Scientist: The target is bS16, a protein of the small ribosomal subunit in bacteria. Its sequence is: MIKIRLSRHGMKKKPFYQIIIANVRSSRNGKFIERVGFFNPFAKKNEEKIRISTKRIQYWLEKGAKKTNRIKNLLIQFKKISSNNIKI

The starting design is a 90-residue minibinder: DLLEDFIERVKSFVAREHRRLSDDELADRVMKMIKDFLREVKSRGEDIRDAAMNLVDLIFELADEGLIPDEMELKYIDRLRDVLEEVEAQ

Where does it sit?

Colleague: Binder helices 3 and 4 cover a hydrophobic patch formed by target Leu6, Pro15, Phe16, Tyr17, Phe39, Pro41 and Phe42. Around it lie basic target residues, including Arg8, Lys13, Lys44 and Lys49, and a helix bearing Asn69, Arg70, Asn73 and Gln77. All structures and binding outcomes here are computed, not measured.

Scientist: Trial 1 makes p.Arg49Tyr, p.Glu73Tyr and p.Leu74Met. Binder Arg49 sits near target Lys44, a like charge; Glu73 salt-bridges target Arg70; and Leu74 rests on target Asn73. What do you predict for engagement?

Colleague: Probably stronger engagement, so this becomes the working design. Tyr49 lies against target Lys13 and Pro15, Tyr73 hydrogen-bonds to the backbone of target Asn73, and Met74 reaches target Phe39 and Gln77. Less repulsion and more packing may outweigh the lost salt bridge, though no single mutation can be credited.

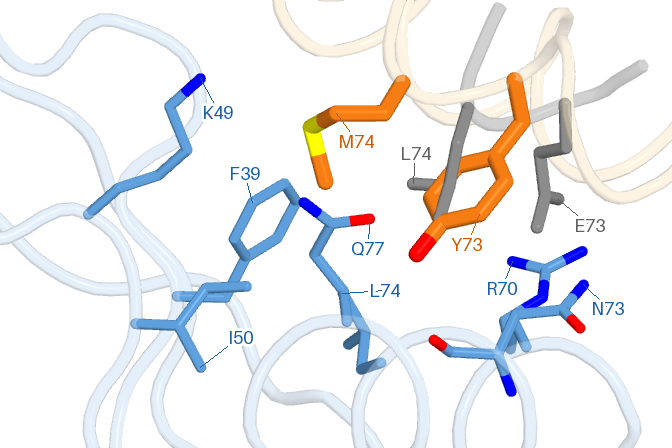
Mutations p.Leu74Met and p.Glu73Tyr, with old side chains gray and new ones orange, near target Phe39, Arg70, Asn73 and Gln77 in blue. The close-ups each come from a single predicted structure, whose polar contacts are dashed; the text follows the consensus of the predictions, so the two can differ.

Scientist: Trial 2 combines p.Ile48Thr, p.Asn54Asp, p.Glu65Arg and p.Asp70Asn. Binder Ile48 and Glu65 make no lasting contact, Asn54 hydrogen-bonds to target Arg8, and Asp70 meets target Asn69 and Asn73. Does the target get a stronger partner?

Colleague: Yes, a stronger one is predicted, and all four mutations carry forward. Asp54 salt-bridges target Arg8, while Asn70 hydrogen-bonds to target Asn69 and Asn73. Giving the arginine an opposite charge plausibly contributes.

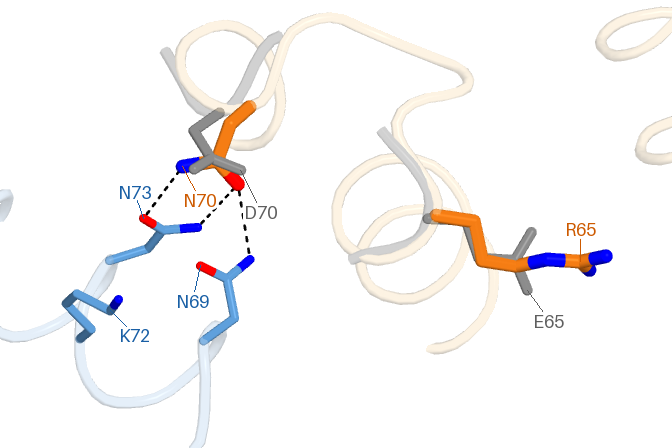
Mutations p.Asp70Asn and p.Glu65Arg with target Asn69, Lys72 and Asn73.

Scientist: Trial 3 makes p.Asp47Glu, p.Asp50Thr and p.Asp57Asn. Binder Asp47 grazes target Lys12, Asp50 and Asp57 salt-bridge target Arg8, and Asp57 also hydrogen-bonds to target Tyr17. True or false: this costs binding.

Colleague: False; predicted binding is about the same, and the working design stays. Glu47 leans on target Lys12 and Lys13, Thr50 skims target Lys12, and Asn57 hydrogen-bonds to target Arg70. Binder Asp54 may be partner enough for target Arg8.

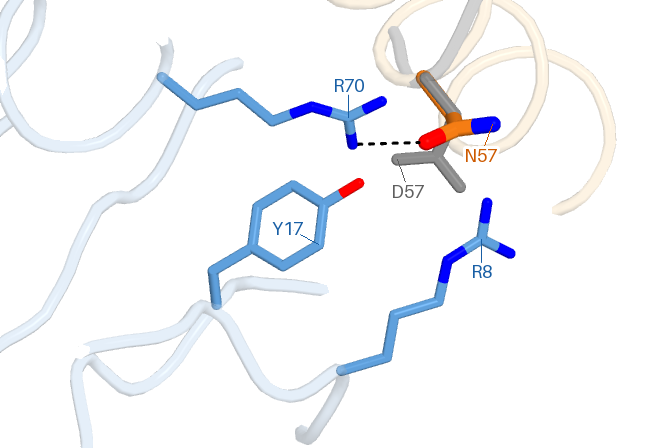
Mutation p.Asp57Asn with target Arg8, Tyr17 and Arg70.

Scientist: Trial 4 pairs p.Tyr49Trp with p.Asn70Leu. The tyrosine covers target Lys13 and Pro15, and the asparagine bonds to target Asn69 and Asn73. What happens to engagement?

Colleague: It is predicted to weaken, so neither is kept. Trp49 adds target Phe42, and Leu70 meets target Ile76 and Gln77. Leucine cannot make asparagine's side-chain hydrogen bonds, and binder Asp64 loses its salt bridge to target Arg70; those losses may outweigh the extra packing.

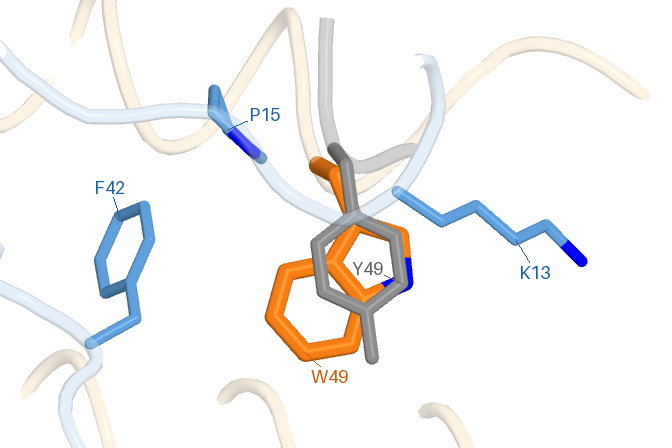
Mutation p.Tyr49Trp with target Lys13, Pro15 and Phe42.

Scientist: Trial 5 makes p.Met53Trp and p.Arg81Phe. Binder Met53 nestles among target Arg8, Pro15, Phe16, Tyr17 and Phe42; Arg81 lies on target Phe42, near Lys49. Is this a stronger partner?

Colleague: No, it is predicted to be far weaker and is dropped. It has no reliable placement, so new contacts are unknown. Tryptophan may be too bulky for the space that flexible methionine fills, though the other mutation could also be responsible.

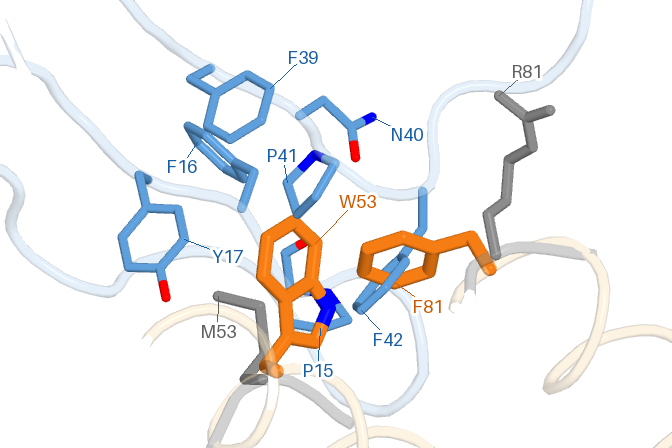
Mutations p.Met53Trp and p.Arg81Phe, overlaid on the earlier design's pose, with target Pro15, Phe16, Tyr17 and Phe42.

Scientist: Trial 6 makes p.Phe60Lys and p.Asn70Asp. Binder Phe60 sits against target Leu6, Phe39 and Arg70, and Asn70 bonds to target Asn69 and Asn73. True or false: binding suffers.

Colleague: True; the predicted loss is large, and both are rejected. No dependable arrangement emerges. A likely difficulty is that lysine brings a positive charge into a hydrophobic spot beside target Arg70.

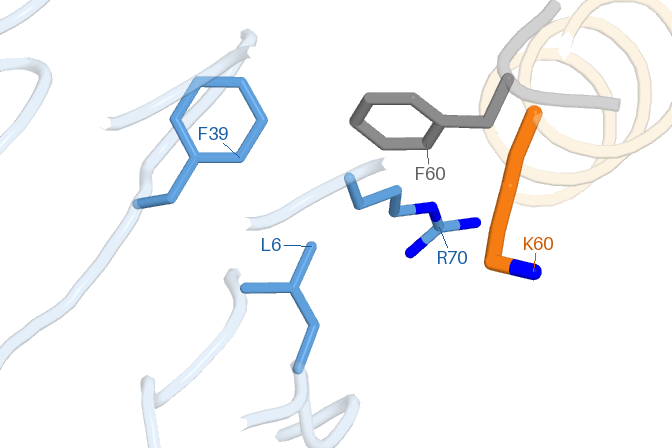
Mutation p.Phe60Lys with target Leu6, Phe39 and Arg70.

Scientist: Trial 7 combines p.Asp54Glu, p.Phe60Tyr and p.Met74Leu. Binder Asp54 pairs with target Arg8, Phe60 fills that same spot, and Met74 touches target Phe39 and Gln77. What is the consequence?

Colleague: Much weaker predicted engagement, so the working design stands. Glu54 keeps the salt bridge, but Tyr60 leaves target Leu6 and Phe39 to lie on Asn69 and Arg70. Binder Leu74 retains only target Gln77, and binder Asn70 loses its hydrogen bonds. The added hydroxyl may suit the hydrophobic spot poorly.

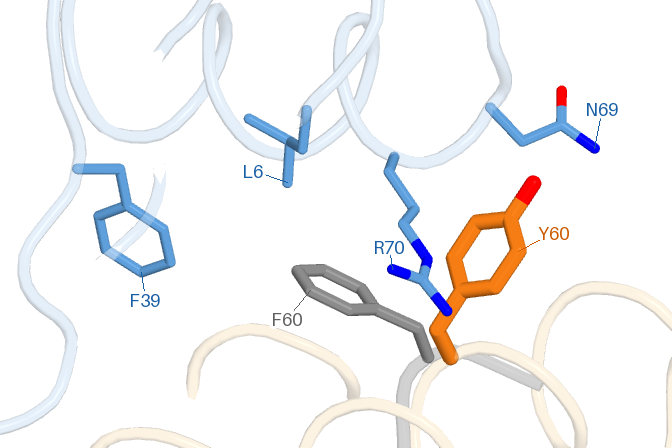
Mutation p.Phe60Tyr with target Leu6, Phe39, Asn69 and Arg70.

Scientist: Trial 8 makes p.Tyr49Glu and p.Asp64Glu. Binder Tyr49 covers target Lys13 and Pro15; Asp64 hydrogen-bonds to target Asn69 and salt-bridges target Arg70. Does the target gain a stronger partner?

Colleague: No, a far weaker one is predicted, and it is discarded. Glu49 touches only target Pro15. Glu64 keeps the salt bridge, but neither it nor binder Asn70 bonds to target Asn69. Losing the ring's broad surface and those hydrogen bonds may explain it.

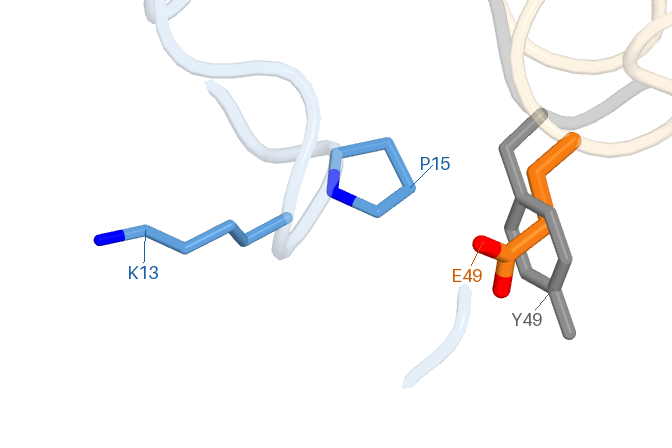
Mutation p.Tyr49Glu with target Lys13 and Pro15.

Scientist: Trial 9 makes p.Asp57Gly and p.Tyr73Phe. Binder Asp57 bonds to target Arg8 and Tyr17, while Tyr73 rests on target Asn73 and hydrogen-bonds to its backbone. True or false: this costs binding.

Colleague: False; it gains predicted binding and becomes the working design. Gly57 only brushes target Arg70, Phe73 lies against target Asn73 and Gln77, and binder Phe60 now reaches target Asn73. Binder Asp64 loses its salt bridge. Removing polar groups may let the rings settle against the target helix, but the mutations' effects cannot be separated.

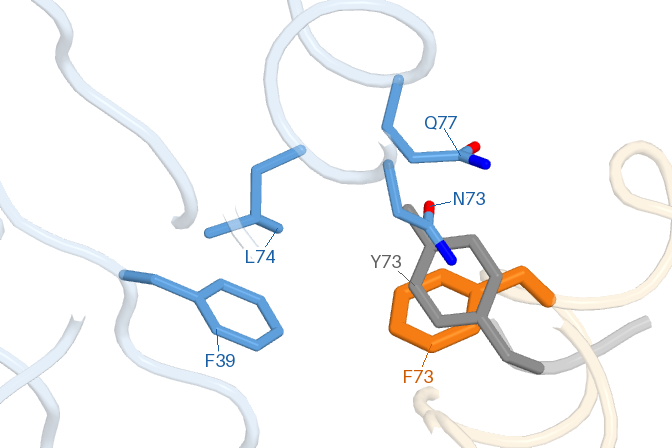
Mutation p.Tyr73Phe with target Phe39, Asn73, Leu74 and Gln77.

Scientist: Trial 10 combines p.Asp54Glu, p.Phe60Trp and p.Ile77Leu. Binder Asp54 pairs with target Arg8; Phe60 contacts target Leu6, Phe39, Arg70, Asn73 and Leu74; Ile77 touches target Phe39 and Pro41. What do you predict?

Colleague: Probably far weaker engagement, so none is kept. Glu54 holds its salt bridge. Trp60 gains target Tyr17 and a hydrogen bond to target Asn73 but loses target Leu74, and Leu77 loses target Pro41. Binder Asp64 and Phe73 also shed contacts, suggesting that the larger ring displaces its neighbours.

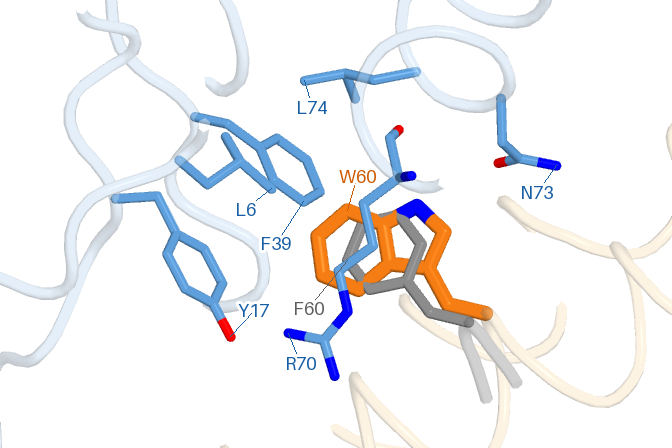
Mutation p.Phe60Trp with target Leu6, Tyr17, Phe39, Arg70 and Asn73.

Scientist: Trial 11 makes p.Phe73Val, p.Met74Gln and p.Arg81Lys. Binder Phe73 touches target Asn73 and Gln77, Met74 touches target Lys49 and Gln77, and Arg81 meets target Phe42 and the Ala43 backbone. Is the partner stronger?

Colleague: No, the predictions make it much weaker, and it is set aside. Lys81 preserves those contacts, but Val73 keeps only target Asn73, and Gln74 only target Gln77. Binder Phe60 leaves target Leu6 and Phe39, so the larger hydrophobic side chains may have helped seat it.

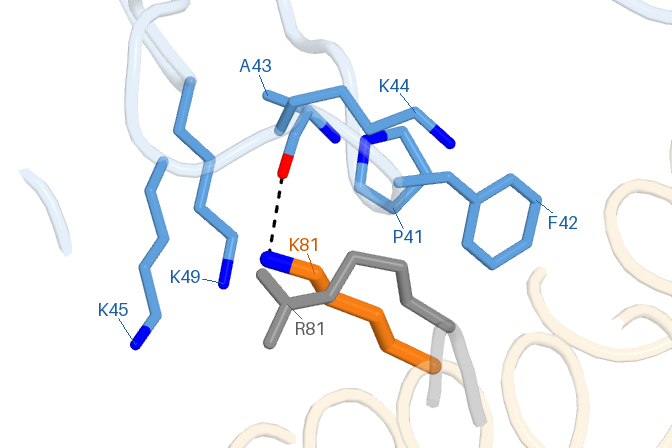
Mutation p.Arg81Lys with target Phe42, Ala43 and Lys49.

Scientist: Trial 12 makes p.Tyr49Arg, p.Phe73Glu and p.Arg81Pro. Binder Tyr49 covers target Lys13 and Pro15, and Phe73 and Arg81 have the contacts just described. True or false: binding is lost.

Colleague: True, with a large predicted loss, so the working design stays. The binder shifts: Arg49 bonds to the backbone of target Phe42, Glu73 salt-bridges target Arg70, and Pro81 touches target Phe42. Lost aromatic packing probably matters, and proline may distort helix 4.

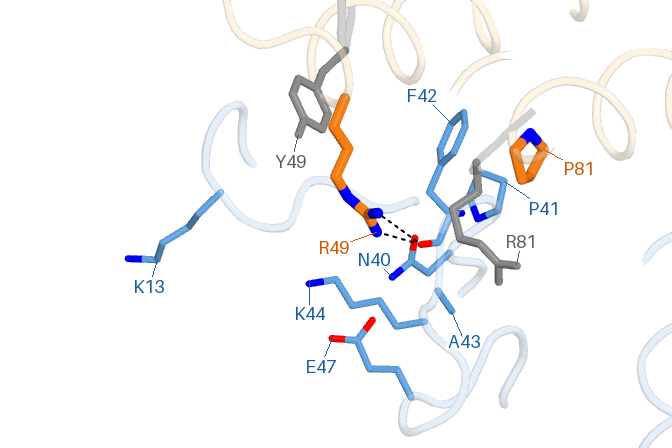
Mutations p.Arg81Pro and p.Tyr49Arg with target Lys13, Phe42, Ala43 and Lys44.

Scientist: Trial 13 combines p.Glu71Ser, p.Asp78Tyr and p.Arg81Glu. Binder Glu71 grazes target Lys80, Asp78 salt-bridges target Lys49, and Arg81 sits near that lysine while bonding to target Ala43. How does engagement respond?

Colleague: It is expected to weaken, and the set is dropped. Ser71 remains peripheral, Tyr78 leans on target Lys49, and Glu81 takes over the salt bridge. That may not repay losing the Ala43 backbone bond and binder Met74's contact with the lysine.

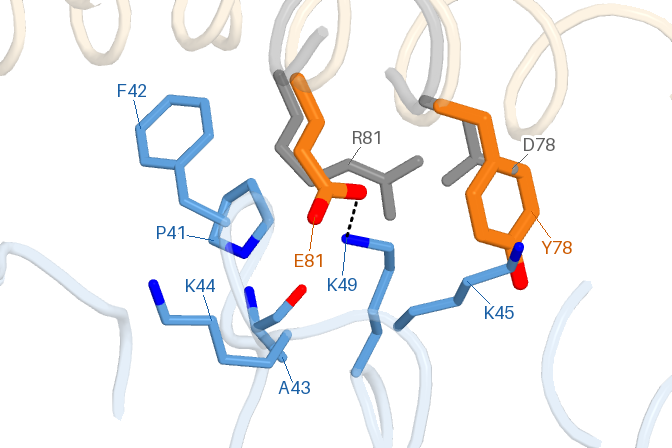
Mutations p.Arg81Glu and p.Asp78Tyr with target Phe42, Ala43 and Lys49.

Scientist: Trial 14 pairs p.Phe73Gln with p.Asp78Tyr, replacing the ring on target Asn73 and Gln77 and the acid paired with target Lys49. Does that make a stronger partner?

Colleague: No, a far weaker one is predicted, and neither carries forward. Its position is too uncertain to read contacts. Giving up ring packing and a charge pair together is a plausible cause.

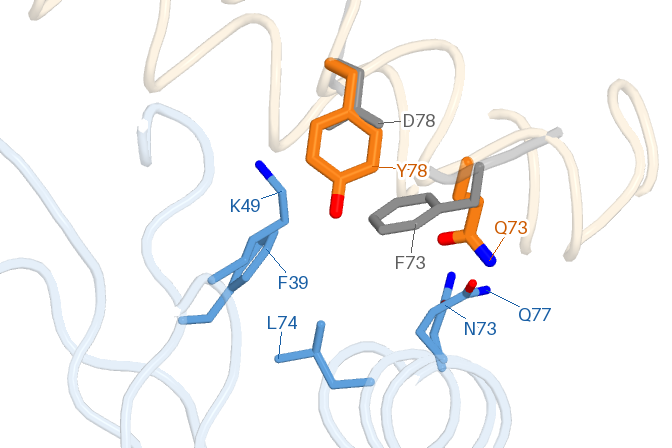
Mutations p.Phe73Gln and p.Asp78Tyr, overlaid on the earlier design's pose, with target Lys49, Asn73 and Gln77.

Scientist: Trial 15 makes p.Asp54Glu and p.Glu85Val. The old residues salt-bridge target Arg8 and Lys44, respectively. True or false: this costs binding.

Colleague: False; modelled binding is roughly retained, and the working design is unchanged. Glu54 still pairs with target Arg8, while Val85 makes no lasting contact. The bridge to target Lys44 seems dispensable, and Glu54 now looks an unlikely cause of the losses in trials 7 and 10.

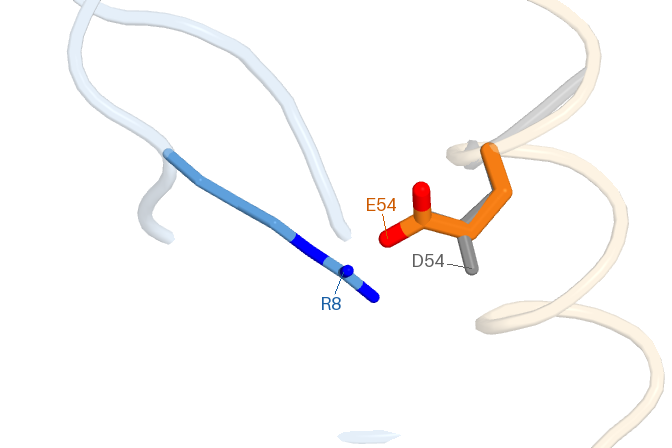
Mutation p.Asp54Glu with target Arg8.

Scientist: Trial 16 makes p.Asp47Glu and p.Leu84Ile. Binder Asp47, in a loop, skims target Lys12, and Leu84 rests on target Phe42. What is your prediction?

Colleague: Probably no real change in engagement, so neither is adopted. Ile84 keeps target Phe42. Binder Glu47 and Glu88 salt-bridge target Lys13, while binder Asp50 releases target Arg8. These exchanges at the rim may cancel.

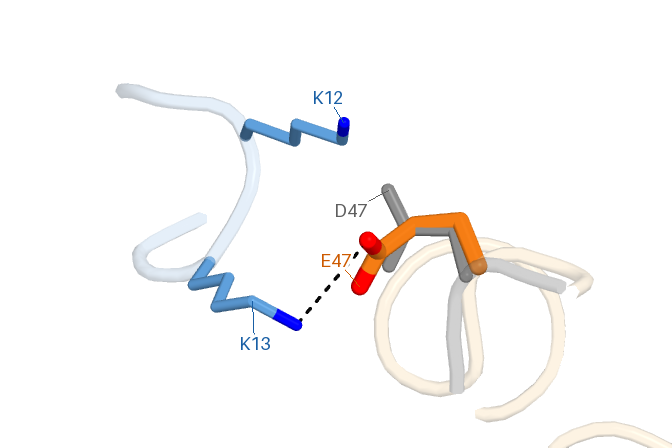
Mutation p.Asp47Glu with target Lys12 and Lys13.

Scientist: Trial 17 combines p.Asp54Tyr, p.Val56Ile, p.Phe60Met and p.Met74Gln. Binder Asp54 pairs with target Arg8, Val56 touches target Pro41 and Phe42, Phe60 fills its hydrophobic spot, and Met74 meets target Lys49 and Gln77. Is this partner stronger?

Colleague: No, it is computed to be far weaker and is rejected. Without a trustworthy placement, contacts cannot explain why. Repacking the centre while removing a salt bridge may be too disruptive.

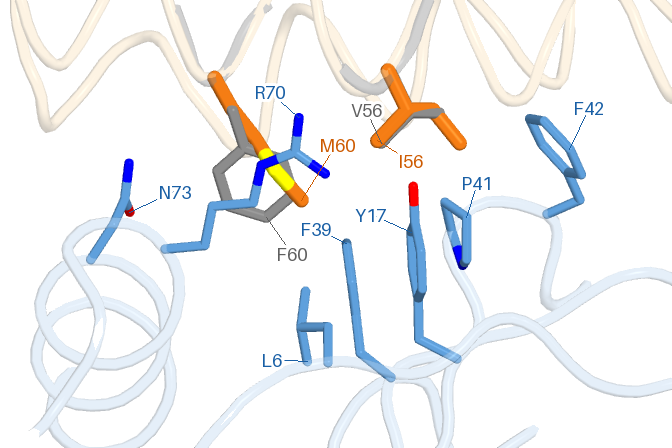
Mutations p.Phe60Met and p.Val56Ile, overlaid on the earlier design's pose, with target Leu6, Phe39, Pro41 and Phe42.

Scientist: Trial 18 makes p.Met53Phe and p.Glu71Gly. Binder Met53 contacts target Arg8, Pro15, Phe16, Tyr17 and Phe42, while Glu71 hardly reaches target Lys80. True or false: binding drops.

Colleague: False; predicted binding is about level, and the working design stays. Phe53 keeps those contacts and adds target Pro41, while binder Tyr49 loses target Pro15. There appears to be room for phenylalanine here, even if tryptophan may not fit.

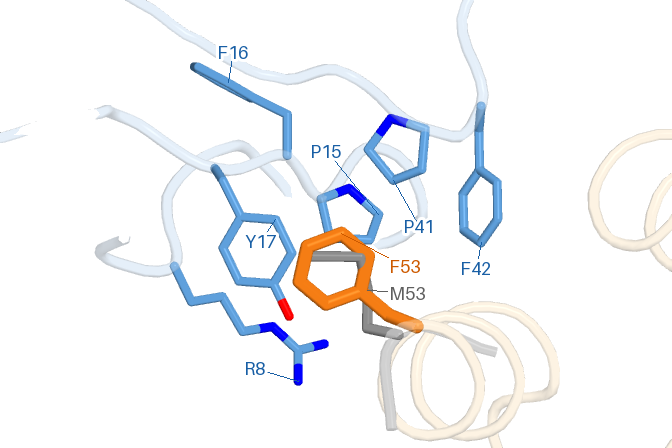
Mutation p.Met53Phe with target Arg8, Pro15, Phe16, Tyr17, Pro41 and Phe42.

Scientist: Trial 19 makes p.Phe60Tyr, p.Glu71Leu, p.Leu80Val and p.Glu88Asp. Binder Phe60 sits by target Leu6 and Phe39, Leu80 rests on target Phe42, and Glu71 and Glu88 graze target Lys80 and Lys13, respectively. What follows for engagement?

Colleague: It is predicted to be much weaker, with no convincing placement, so the set is discarded. Tyrosine's hydroxyl is again a suspect, and the shorter valine may leave a gap beside target Phe42.

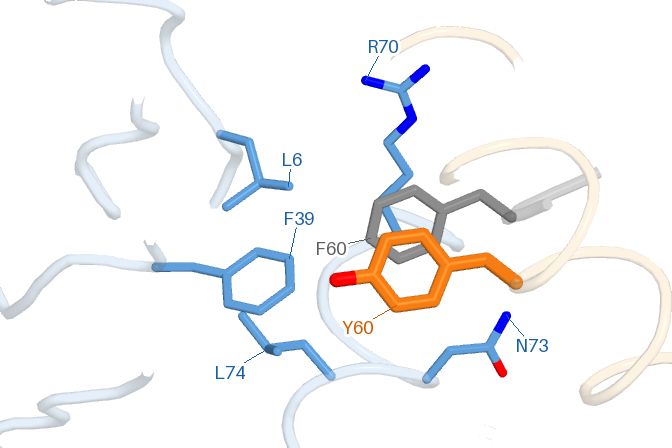
Mutation p.Phe60Tyr with target Leu6, Phe39, Arg70, Asn73 and Leu74.

Scientist: Which design is best overall?

Colleague: The one from trial 9, carrying p.Ile48Thr, p.Arg49Tyr, p.Asn54Asp, p.Asp57Gly, p.Glu65Arg, p.Asp70Asn, p.Glu73Phe and p.Leu74Met relative to the start. Its predicted binding is far better than the starting design's, and its interface is modelled confidently. Its sequence is: DLLEDFIERVKSFVAREHRRLSDDELADRVMKMIKDFLREVKSRGEDTYDAAMDLVGLIFELADRGLIPNEMFMKYIDRLRDVLEEVEAQ

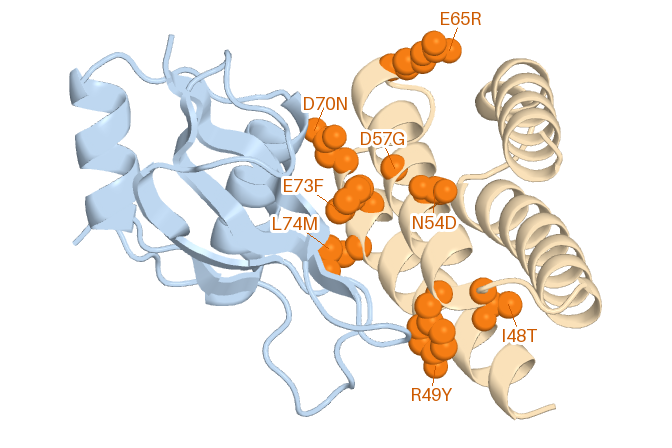
The whole final complex, with the target pale blue, the binder pale orange and side chains that differ from the start as orange spheres.

Scientist: What does this target want from a binder?

Colleague: The predictions favor a closely fitted hydrophobic centre, although every trial changes several residues, so individual roles are inferred. Binder Phe60 belongs against target Leu6 and Phe39; every variant replacing it fares far worse. Position 53 accepts methionine or phenylalanine, while binder Ala52, Val56, Ile77, Leu80 and Leu84 cover the patch around target Pro41 and Phe42. On the flanks, the predictions favor tyrosine at binder position 49, an aromatic ring at 73 and methionine at 74.

At the rim, they favor acids at binder positions 54 and 78, facing target Arg8 and Lys49, and hydrogen bonds from binder Asp64, Asn70 and Arg81. The acids at binder positions 57 and 85 look expendable. The things to avoid are charge, a hydroxyl or extra bulk at 60, small or charged replacements for the flanking rings, and probably tryptophan at 53 or proline within helix 4.